The target was a bacterial RES domain-containing protein.

Target sequence: MILFRHADPRWPFLWETDEQPPGRWHGDGDGPVQYLWDTPDGAWAEFLRHEEIKDPEDLVTVRRALWAIEVDESEADVQPRLPTEVLTGGHKSYARCQGEATRLRAQGATRLSALSAALKPGEARGWRVDKTVLPGPNREAHTIVLFGRRPELVGWEVVGRGHPEPALLNKVRHFRP

The site was a surface formed largely of strands, with hydrophobic side chains and exposed backbone bordered by charged residues. The binder was a 63-residue minibinder that met it with two helices, a loop and a short strand near the C-terminus.

Starting binder sequence: QKTEQEALKALISKLADAGGGSFKRKRDDDDDDSDEEREERKAIIAEIRAYLQKLAKIIPDDD

This is the structural model for those sequences.
């Protein structure tokens, strides 16, 4: 399957060291963990939420890479057993998410699929095929989290330095004060 | 959804066939390629990237 990731243009698209900062689905020292998204909108929304970019004037200064990454379809996903408000919550929900990820990894999980925390419900732009790839109905966005080093992954640069259209700004779940 | 993934795979397969590799692992180019064949591959890669950017509503920085 094809997944997406935003990245600093100066760096590889994967985390290869344990020095990765903690995230929603991994704690200190639990890395490396690869955070991917099943839509470009989900990847961009994650970046915009964490950088707290809310205005078009700030957005146009963004020069972020977006990668398309091929991931093995036969690898099984696990889903976290958490309420929606925890899955999409701000920093206060991170401890519960990290704890659930630890539980799942102890059971042998290598891959987690969860609702996008950063994109509002059903706001991901979809695609369809009719002789070519065309815009399709909107759909739900998901985060796909790969535990561990993944040196075998192959990616293709969609854009080296860019940003999404401003219309995405209103679709981001921003952190609350 | 499966249809969206089939469409993405088709575009990525064309990009892979043209030699649009990753930082970690790149598809080997044929060493016998002429300058004309190499320039054609670059043009195909650029066209597919531009289409993906348009489809995903990405605004590239030309700098």
């Amino acid at each position: 399957m094809i997944l997406f990731r935003h990245a600093d243009p100066r760096w590889p698209f994967l985390w290869e060291t344990d020095e990765q900062p903690p995230g929603r689905w991994h704690g200190d020292g639990d890395g490396p963990v690869q955070y991917l998204w099943d839509t470009p909108d989900g990847a961009w929304a994650e970046f915009l939420r964490h950088e707290e970019i809310k205005d078009p004037e700030d957005l146009v200064t963004v020069r972020r890479a977006l990668w398309a990454i091929e991931v093995d379809e036969s690898e099984a996903d696990v889903q976290p057993r958490l309420p929606t408000e925890v899955l999409t919550g701000g920093h206060k929900s991170y401890a519960r998410c990290q704890g659930e990820a630890t539980r799942l990894r102890a059971q042998g999980a290598t891959r987690l699929s969860a609702l996008s925390a950063a994109l509002k419900p059903g706001e991901a732009r979809g695609w369809r095929v009719d002789k070519t790839v065309l815009p399709g109905p909107n759909r739900e966005a998901h985060t796909i989290v790969l535990f561990g080093r993944r040196p075998e992954l192959v990616g293709w640069e969609v854009v080296g330095r860019g940003h999404p259209e401003p219309a995405l700004l209103n679709k981001v779940r921003h952190f609350r004060p | 959804q499966k249809t969206e993934q089939e469409a993405l795979k088709a575009l990525i397969s064309k990009l892979a066939d043209a030699g649009g590799g990753s930082f970690k692992r790149k598809r080997d180019d044929d060493d016998d390629d002429s300058d004309e064949e190499r320039e054609e591959r670059k043009a195909i890669i650029a066209e597919i990237r531009a289409y993906l950017q348009k489809l995903a509503k990405i605004i590239p920085d030309d700098d």

All structures and changes in binding described here were computed from modelled interfaces, and none was measured. Each round mutated the parent sequence, meaning the best binder up to that point, and was compared with it.

## Round 1

E4Y/L8V/S22E was predicted to be very harmful, and the variant could not be placed reliably. In the binder's first helix, E4 had contacted target W127 and formed a salt bridge with R139, while L8 had packed against target I2, F4 and W127. Binder loop residue S22 had only grazed the target. Removing the charge and shortening the leucine may have loosened the helix, although the effects were not separable.

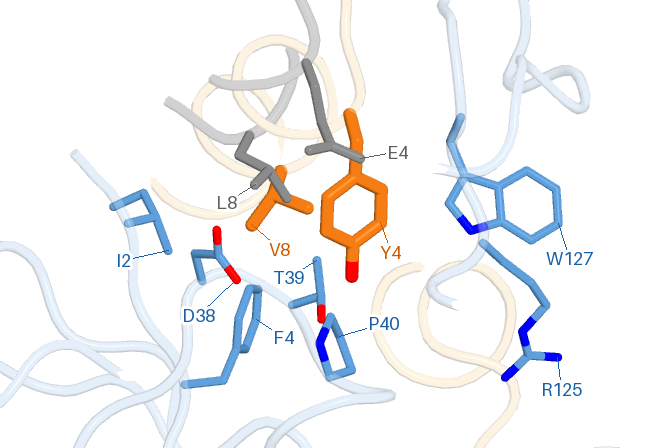
E4Y and L8V near target I2, F4 and W127, with old side chains in gray, new ones in orange and target residues in blue. Dashes in these pictures mark polar contacts in a single prediction; some don't hold up in repeat predictions, and the text doesn't count them.

## Round 2

L15Q/D61N gave a large predicted loss, with no dependable binding mode. Binder L15, in the first helix, had rested on target W156, and glutamine is a polar replacement for that hydrophobic contact. Near the C-terminus, binder D61 had formed a salt bridge with target R63, which neutral asparagine cannot reproduce.

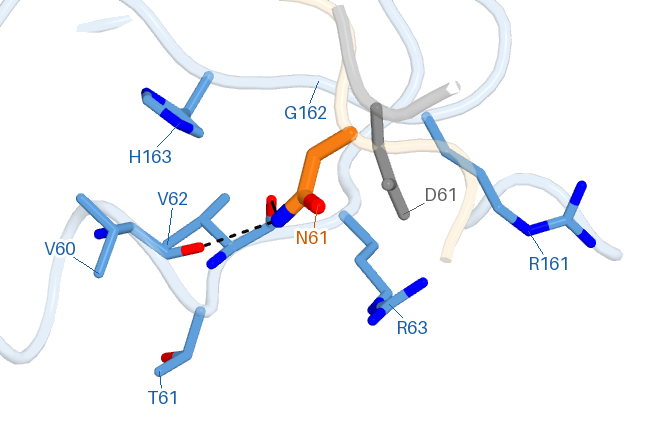
D61N with target R63, R161, G162 and H163.

## Round 3

With L15A/L52Q/P60Q, the modelled interface deteriorated severely and the binder's position became uncertain. Binder L15 and second-helix L52 had covered target W156 and V158, respectively, so the loss of hydrophobic surface on both helices was a plausible cause. Binder P60 had made little contact, but may have stiffened the short strand.

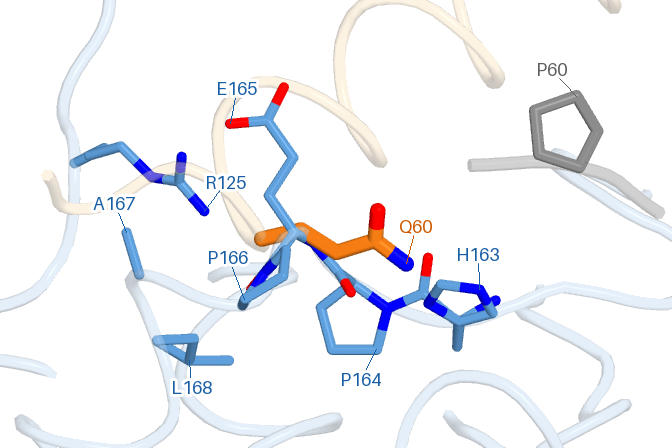
P60Q, overlaid on the parent pose, near target H163, P164 and E165.

## Round 4

S22Y/L55Y produced a large predicted loss and no credible placement. Binder L55, in the second helix, had packed against target W127 and V133, with its backbone hydrogen-bonded to W127. A rigid, bulkier tyrosine may not have fitted there, though the second tyrosine, in the loop beside target V154 and G155, could also have contributed.

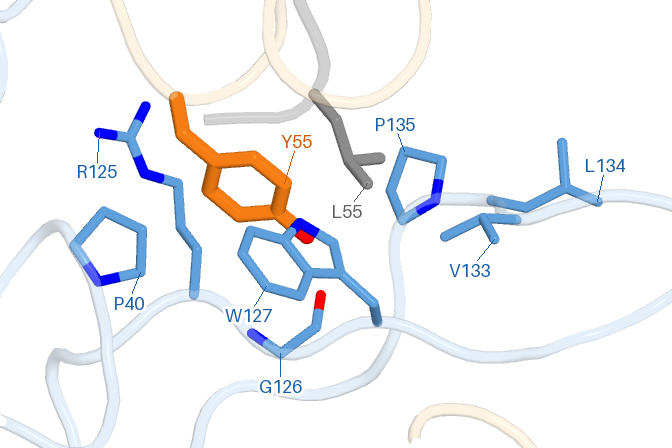
L55Y, overlaid on the parent pose, among target P40, W127 and V133.

## Round 5

Q53N/L55Y/K57D was predicted to be strongly harmful, again leaving the pose unresolved. Besides repeating the tyrosine at position 55, it shortened binder Q53, which had hydrogen-bonded to the backbone of target V158. Binder K57, just after the second helix, had lain against target R125 and E165, and an aspartate there might have been repelled by the glutamate.

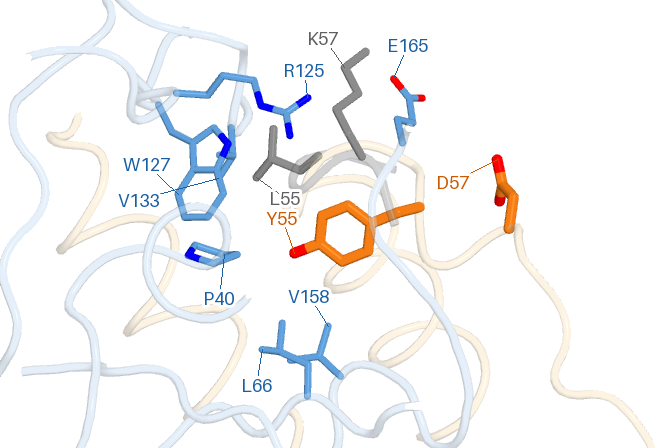
L55Y and K57D, overlaid on the parent pose, with target R125, W127, V133 and E165.

## Round 6

G21R/R49Q/K57G was predicted to be helpful and became the parent sequence. Binder loop residue G21 had scarcely reached the target, whereas R21 packed against target E157 and formed both a salt bridge and a backbone hydrogen bond with it. Binder Q49, in the second helix, retained the arginine's hydrogen bond to the E157 backbone.

Binder G57 gave up the lysine's packing but kept its backbone bond to target E165. Elsewhere, binder F23 gained contact with target L14, and the first helix exchanged some contacts, with L8 leaving target W127. Firmer attachment of the loop may have explained the gain, but no mutation was tested alone.

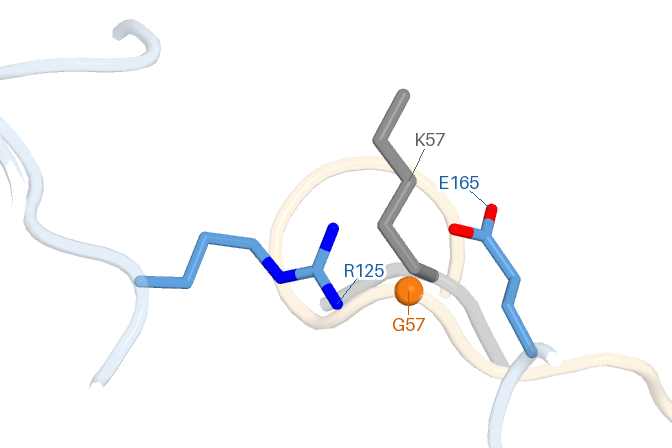
K57G beside target R125 and E165.

## Round 7

A16Y/Q53V/D61L gave a predicted loss. Binder Y16, in the first helix, simply packed on target W156 as alanine had. Binder V53 still touched target V159 but could not hydrogen-bond to the V158 backbone. Binder L61 kept its backbone bond to target R161 but lost the salt bridge to R63, which binder D63 took over. The added hydrophobic bulk apparently did not compensate for the polar contacts given up.

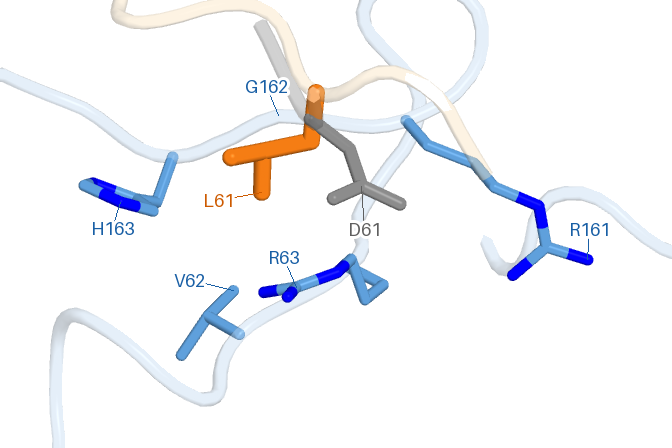
D61L with target R63, R161, G162 and H163.

## Round 8

The modelled interface deteriorated sharply with L8A/A16Q/L55F, and the binder shifted. Binder A8 retained target I2 but lost F4, while Q16 stayed on target W156. Binder F55 packed against target P40 and W127, losing the leucine's contacts with V133, L134 and P135 and its backbone bond to W127. Binder Q49 and Y51 also lost their hydrogen bonds to the target backbone. As with tyrosine, an aromatic ring at position 55 may have been a poor fit, here displacing the second helix.

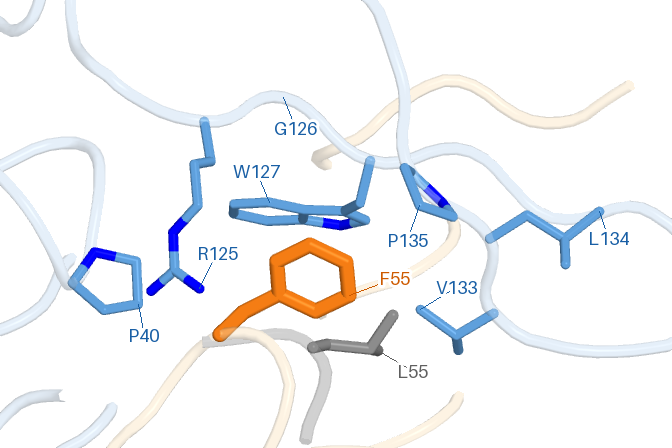
L55F among target P40, W127, V133, L134 and P135.

## Round 9

Q53E/D61S was predicted to be harmless, but offered no gain and was not kept. Binder E53 lost the hydrogen bond to target V158 and made only marginal contact. Binder S61 hydrogen-bonded to target R63 and preserved the backbone bond to R161, while binder D63 supplied a salt bridge to R63. Thus neither Q53 nor D61 appeared essential, and a small polar residue could serve at position 61.

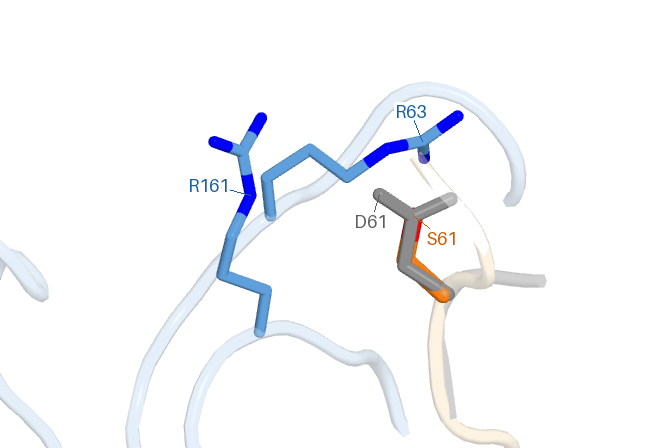
D61S beside target R63 and R161.

## Round 10

R21H/G57E caused a large predicted loss, and no trustworthy complex emerged. Histidine, being shorter and mostly uncharged, was unlikely to keep the salt bridge from binder R21 to target E157. Binder G57 had been backbone-bonded to target E165, so glutamate, like the earlier aspartate, may have brought like charges together.

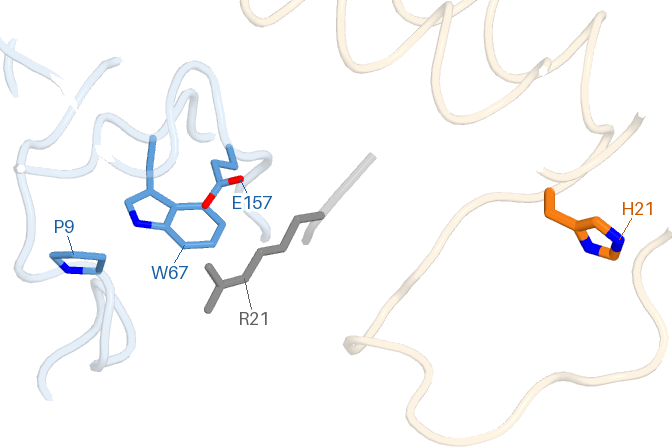
R21H, overlaid on the parent pose, near target P9, W67 and E157.

## Round 11

A16L/F23M/Q49Y was predicted to be harmful. Binder F23 had packed against target P12, F13, L14 and W67; methionine kept only W67, along with the backbone bond to G155. Binder Y49 packed on target E157 and V158 but lost the hydrogen bond to E157, and L16 found no partner beyond target W156. Binder R21 also lost its packing and backbone bond with E157. These changes suggested a loosened loop, perhaps because flexible methionine covered less of the patch than a flat ring.

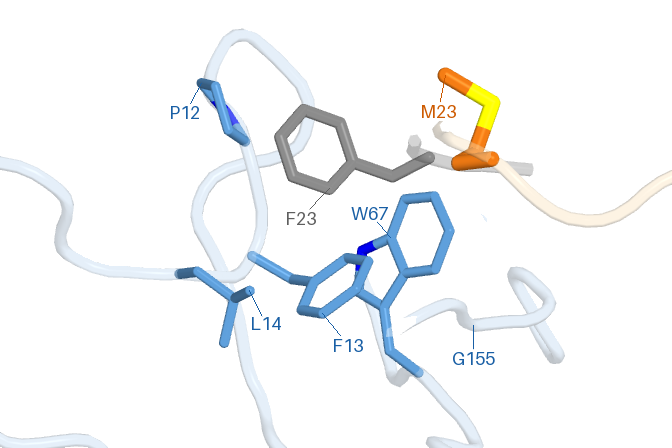
F23M with target P12, F13, L14, W67 and G155.

## Round 12

The modelled interface improved with E4V/R21P, which was adopted as the parent sequence. Binder V4 gave up the salt bridge to target R139 but extended its packing from W127 to R128 and V129, and binder L8 regained target W127 while losing F4. Binder P21 kept the packing and backbone bond with target E157 without a salt bridge, so a positive charge was not required there. Closer hydrophobic packing of the helix, a stiffer loop, or both could have accounted for the gain.

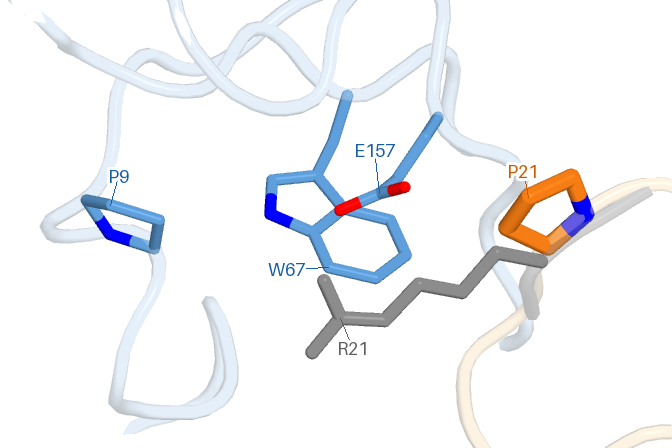
R21P near target P9, W67 and E157.

## Round 13

K9E/K24R brought a severe predicted loss, with no well-defined pose. Binder K9, in the first helix, had packed on target I2 and formed a salt bridge with E73, so reversing its charge probably introduced repulsion. Binder loop residue K24 had paired with target E16 and the P151 backbone; arginine preserved the charge but changed its geometry.

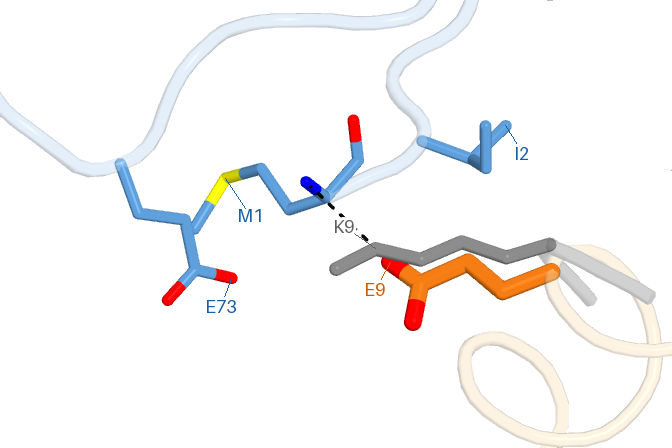
K9E with target M1, I2 and E73.

## Round 14

A16R/P21R/F23Y left the modelled interface essentially unchanged and was not retained. Binder R16 packed on target W156, showing that a large residue could be tolerated there, and R21 reproduced the proline's contacts with target E157. Binder Y23 preserved the phenylalanine's packing and added a hydrogen bond to target E16, with no net predicted benefit.

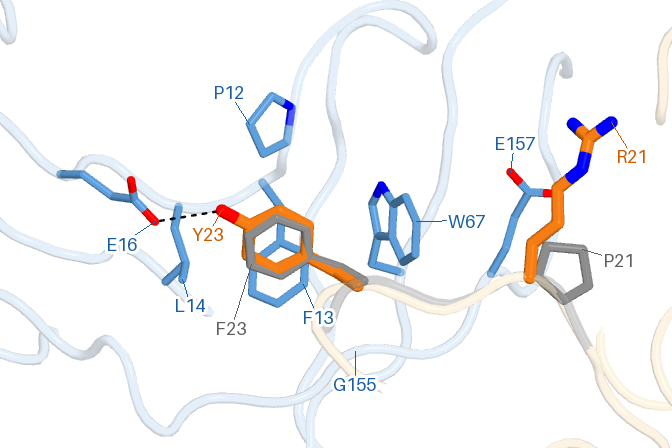
F23Y and P21R with target P12, F13, L14, E16, W67 and E157.

## Round 15

Q5Y/I59L was predicted to be highly harmful, and the binder had no reliable placement. Binder Q5, in the first helix, had packed on target M1 and I2 and hydrogen-bonded to the I2 backbone, a geometry tyrosine was unlikely to match. Binder I59 had paired its backbone with target H163 and packed on H163 and E165. Leucine favors strands less than isoleucine does, which may have weakened that pairing.

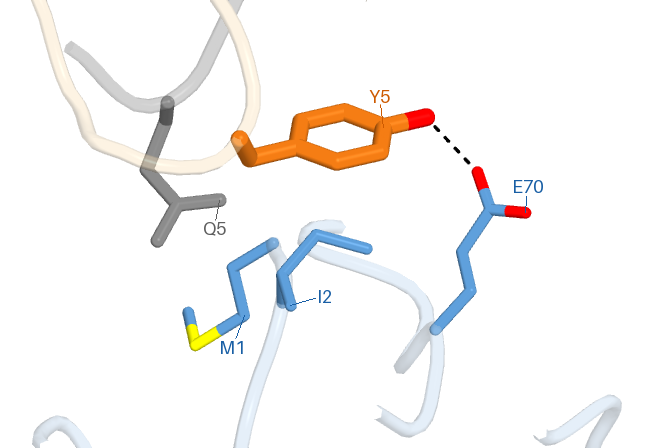
Q5Y beside target M1, I2 and E70.

## Round 16

P21R/F23Y/R25A was predicted to be neutral, so the parent sequence stayed. Binder R21 restored the salt bridge to target E157, and Y23 again preserved the aromatic packing. In the same loop, binder R25 had lacked any stable contact, whereas A25 touched target V154 and W156. These additions did not translate into a predicted gain.

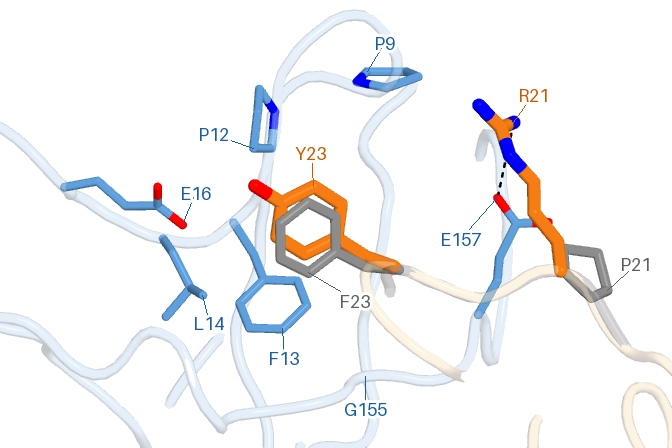
F23Y and P21R near target P12, F13, L14, G155 and E157.

## Round 17

K9R/L15K gave a large predicted loss and left the binding mode uncertain. Arginine could in principle have kept the salt bridge from binder K9 to target E73, and binder L15 now only brushed target W156 and E157, so the contacts did not explain the result well. Because glutamine, alanine and lysine at position 15 all accompanied large predicted losses, the leucine may have supported the binder's own fold.

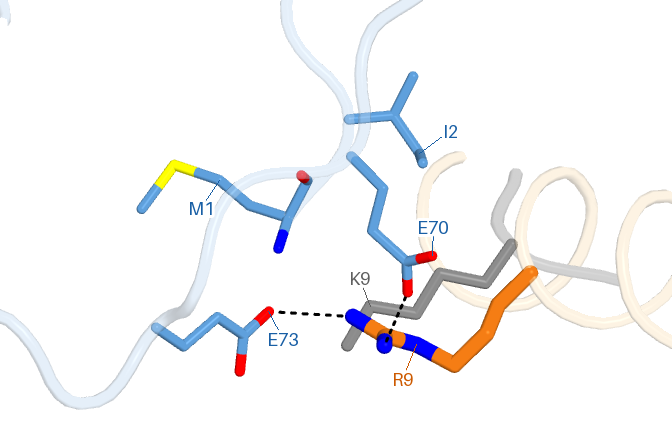
K9R with target M1, I2, E70 and E73.

## Final design and target preferences

The best design came from round 12 and carried E4V/G21P/R49Q/K57G relative to the start, a large predicted gain with a confidently modelled interface.

Final binder sequence: QKTVQEALKALISKLADAGGPSFKRKRDDDDDDSDEEREERKAIIAEIQAYLQKLAGIIPDDD

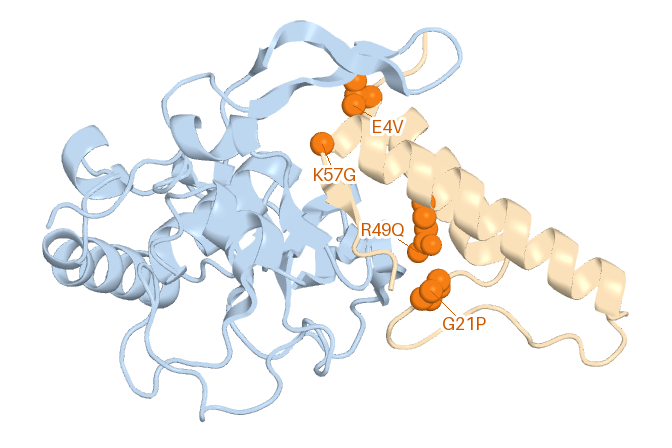
The final complex, with the target in pale blue, the binder in pale orange and side chains that differ from the start as orange spheres.

Mutations were always made in combination, so preferences at individual positions remained inferences. The predictions favored aliphatic binder residues over the target's hydrophobic strands: V4, L8 and I12 across target I2, W127, V129 and W156, L52 on target V158, L55 against target W127 and V133 to P135, and I58 on target W44, L66 and V159. An aromatic residue at binder position 23, either phenylalanine or tyrosine, suited target P12, F13, L14 and W67.

The favored design also bonded to the target's exposed backbone, through the main chain at binder positions 21, 23, 57, 59 and 61 and the side chains of Q5, Q49 and Y51. Proline or arginine served at position 21 and glycine at 57. At the margins, binder K9 and K24 complemented target E73 and E16, and aspartate or serine at binder position 61 met target R63.

The predictions argued against aromatic residues at binder position 55, acidic residues at 9 or 57, shortening L8, and replacing L15, F23 or Q5 with side chains of different character. Extra bulk at position 16 brought no predicted advantage.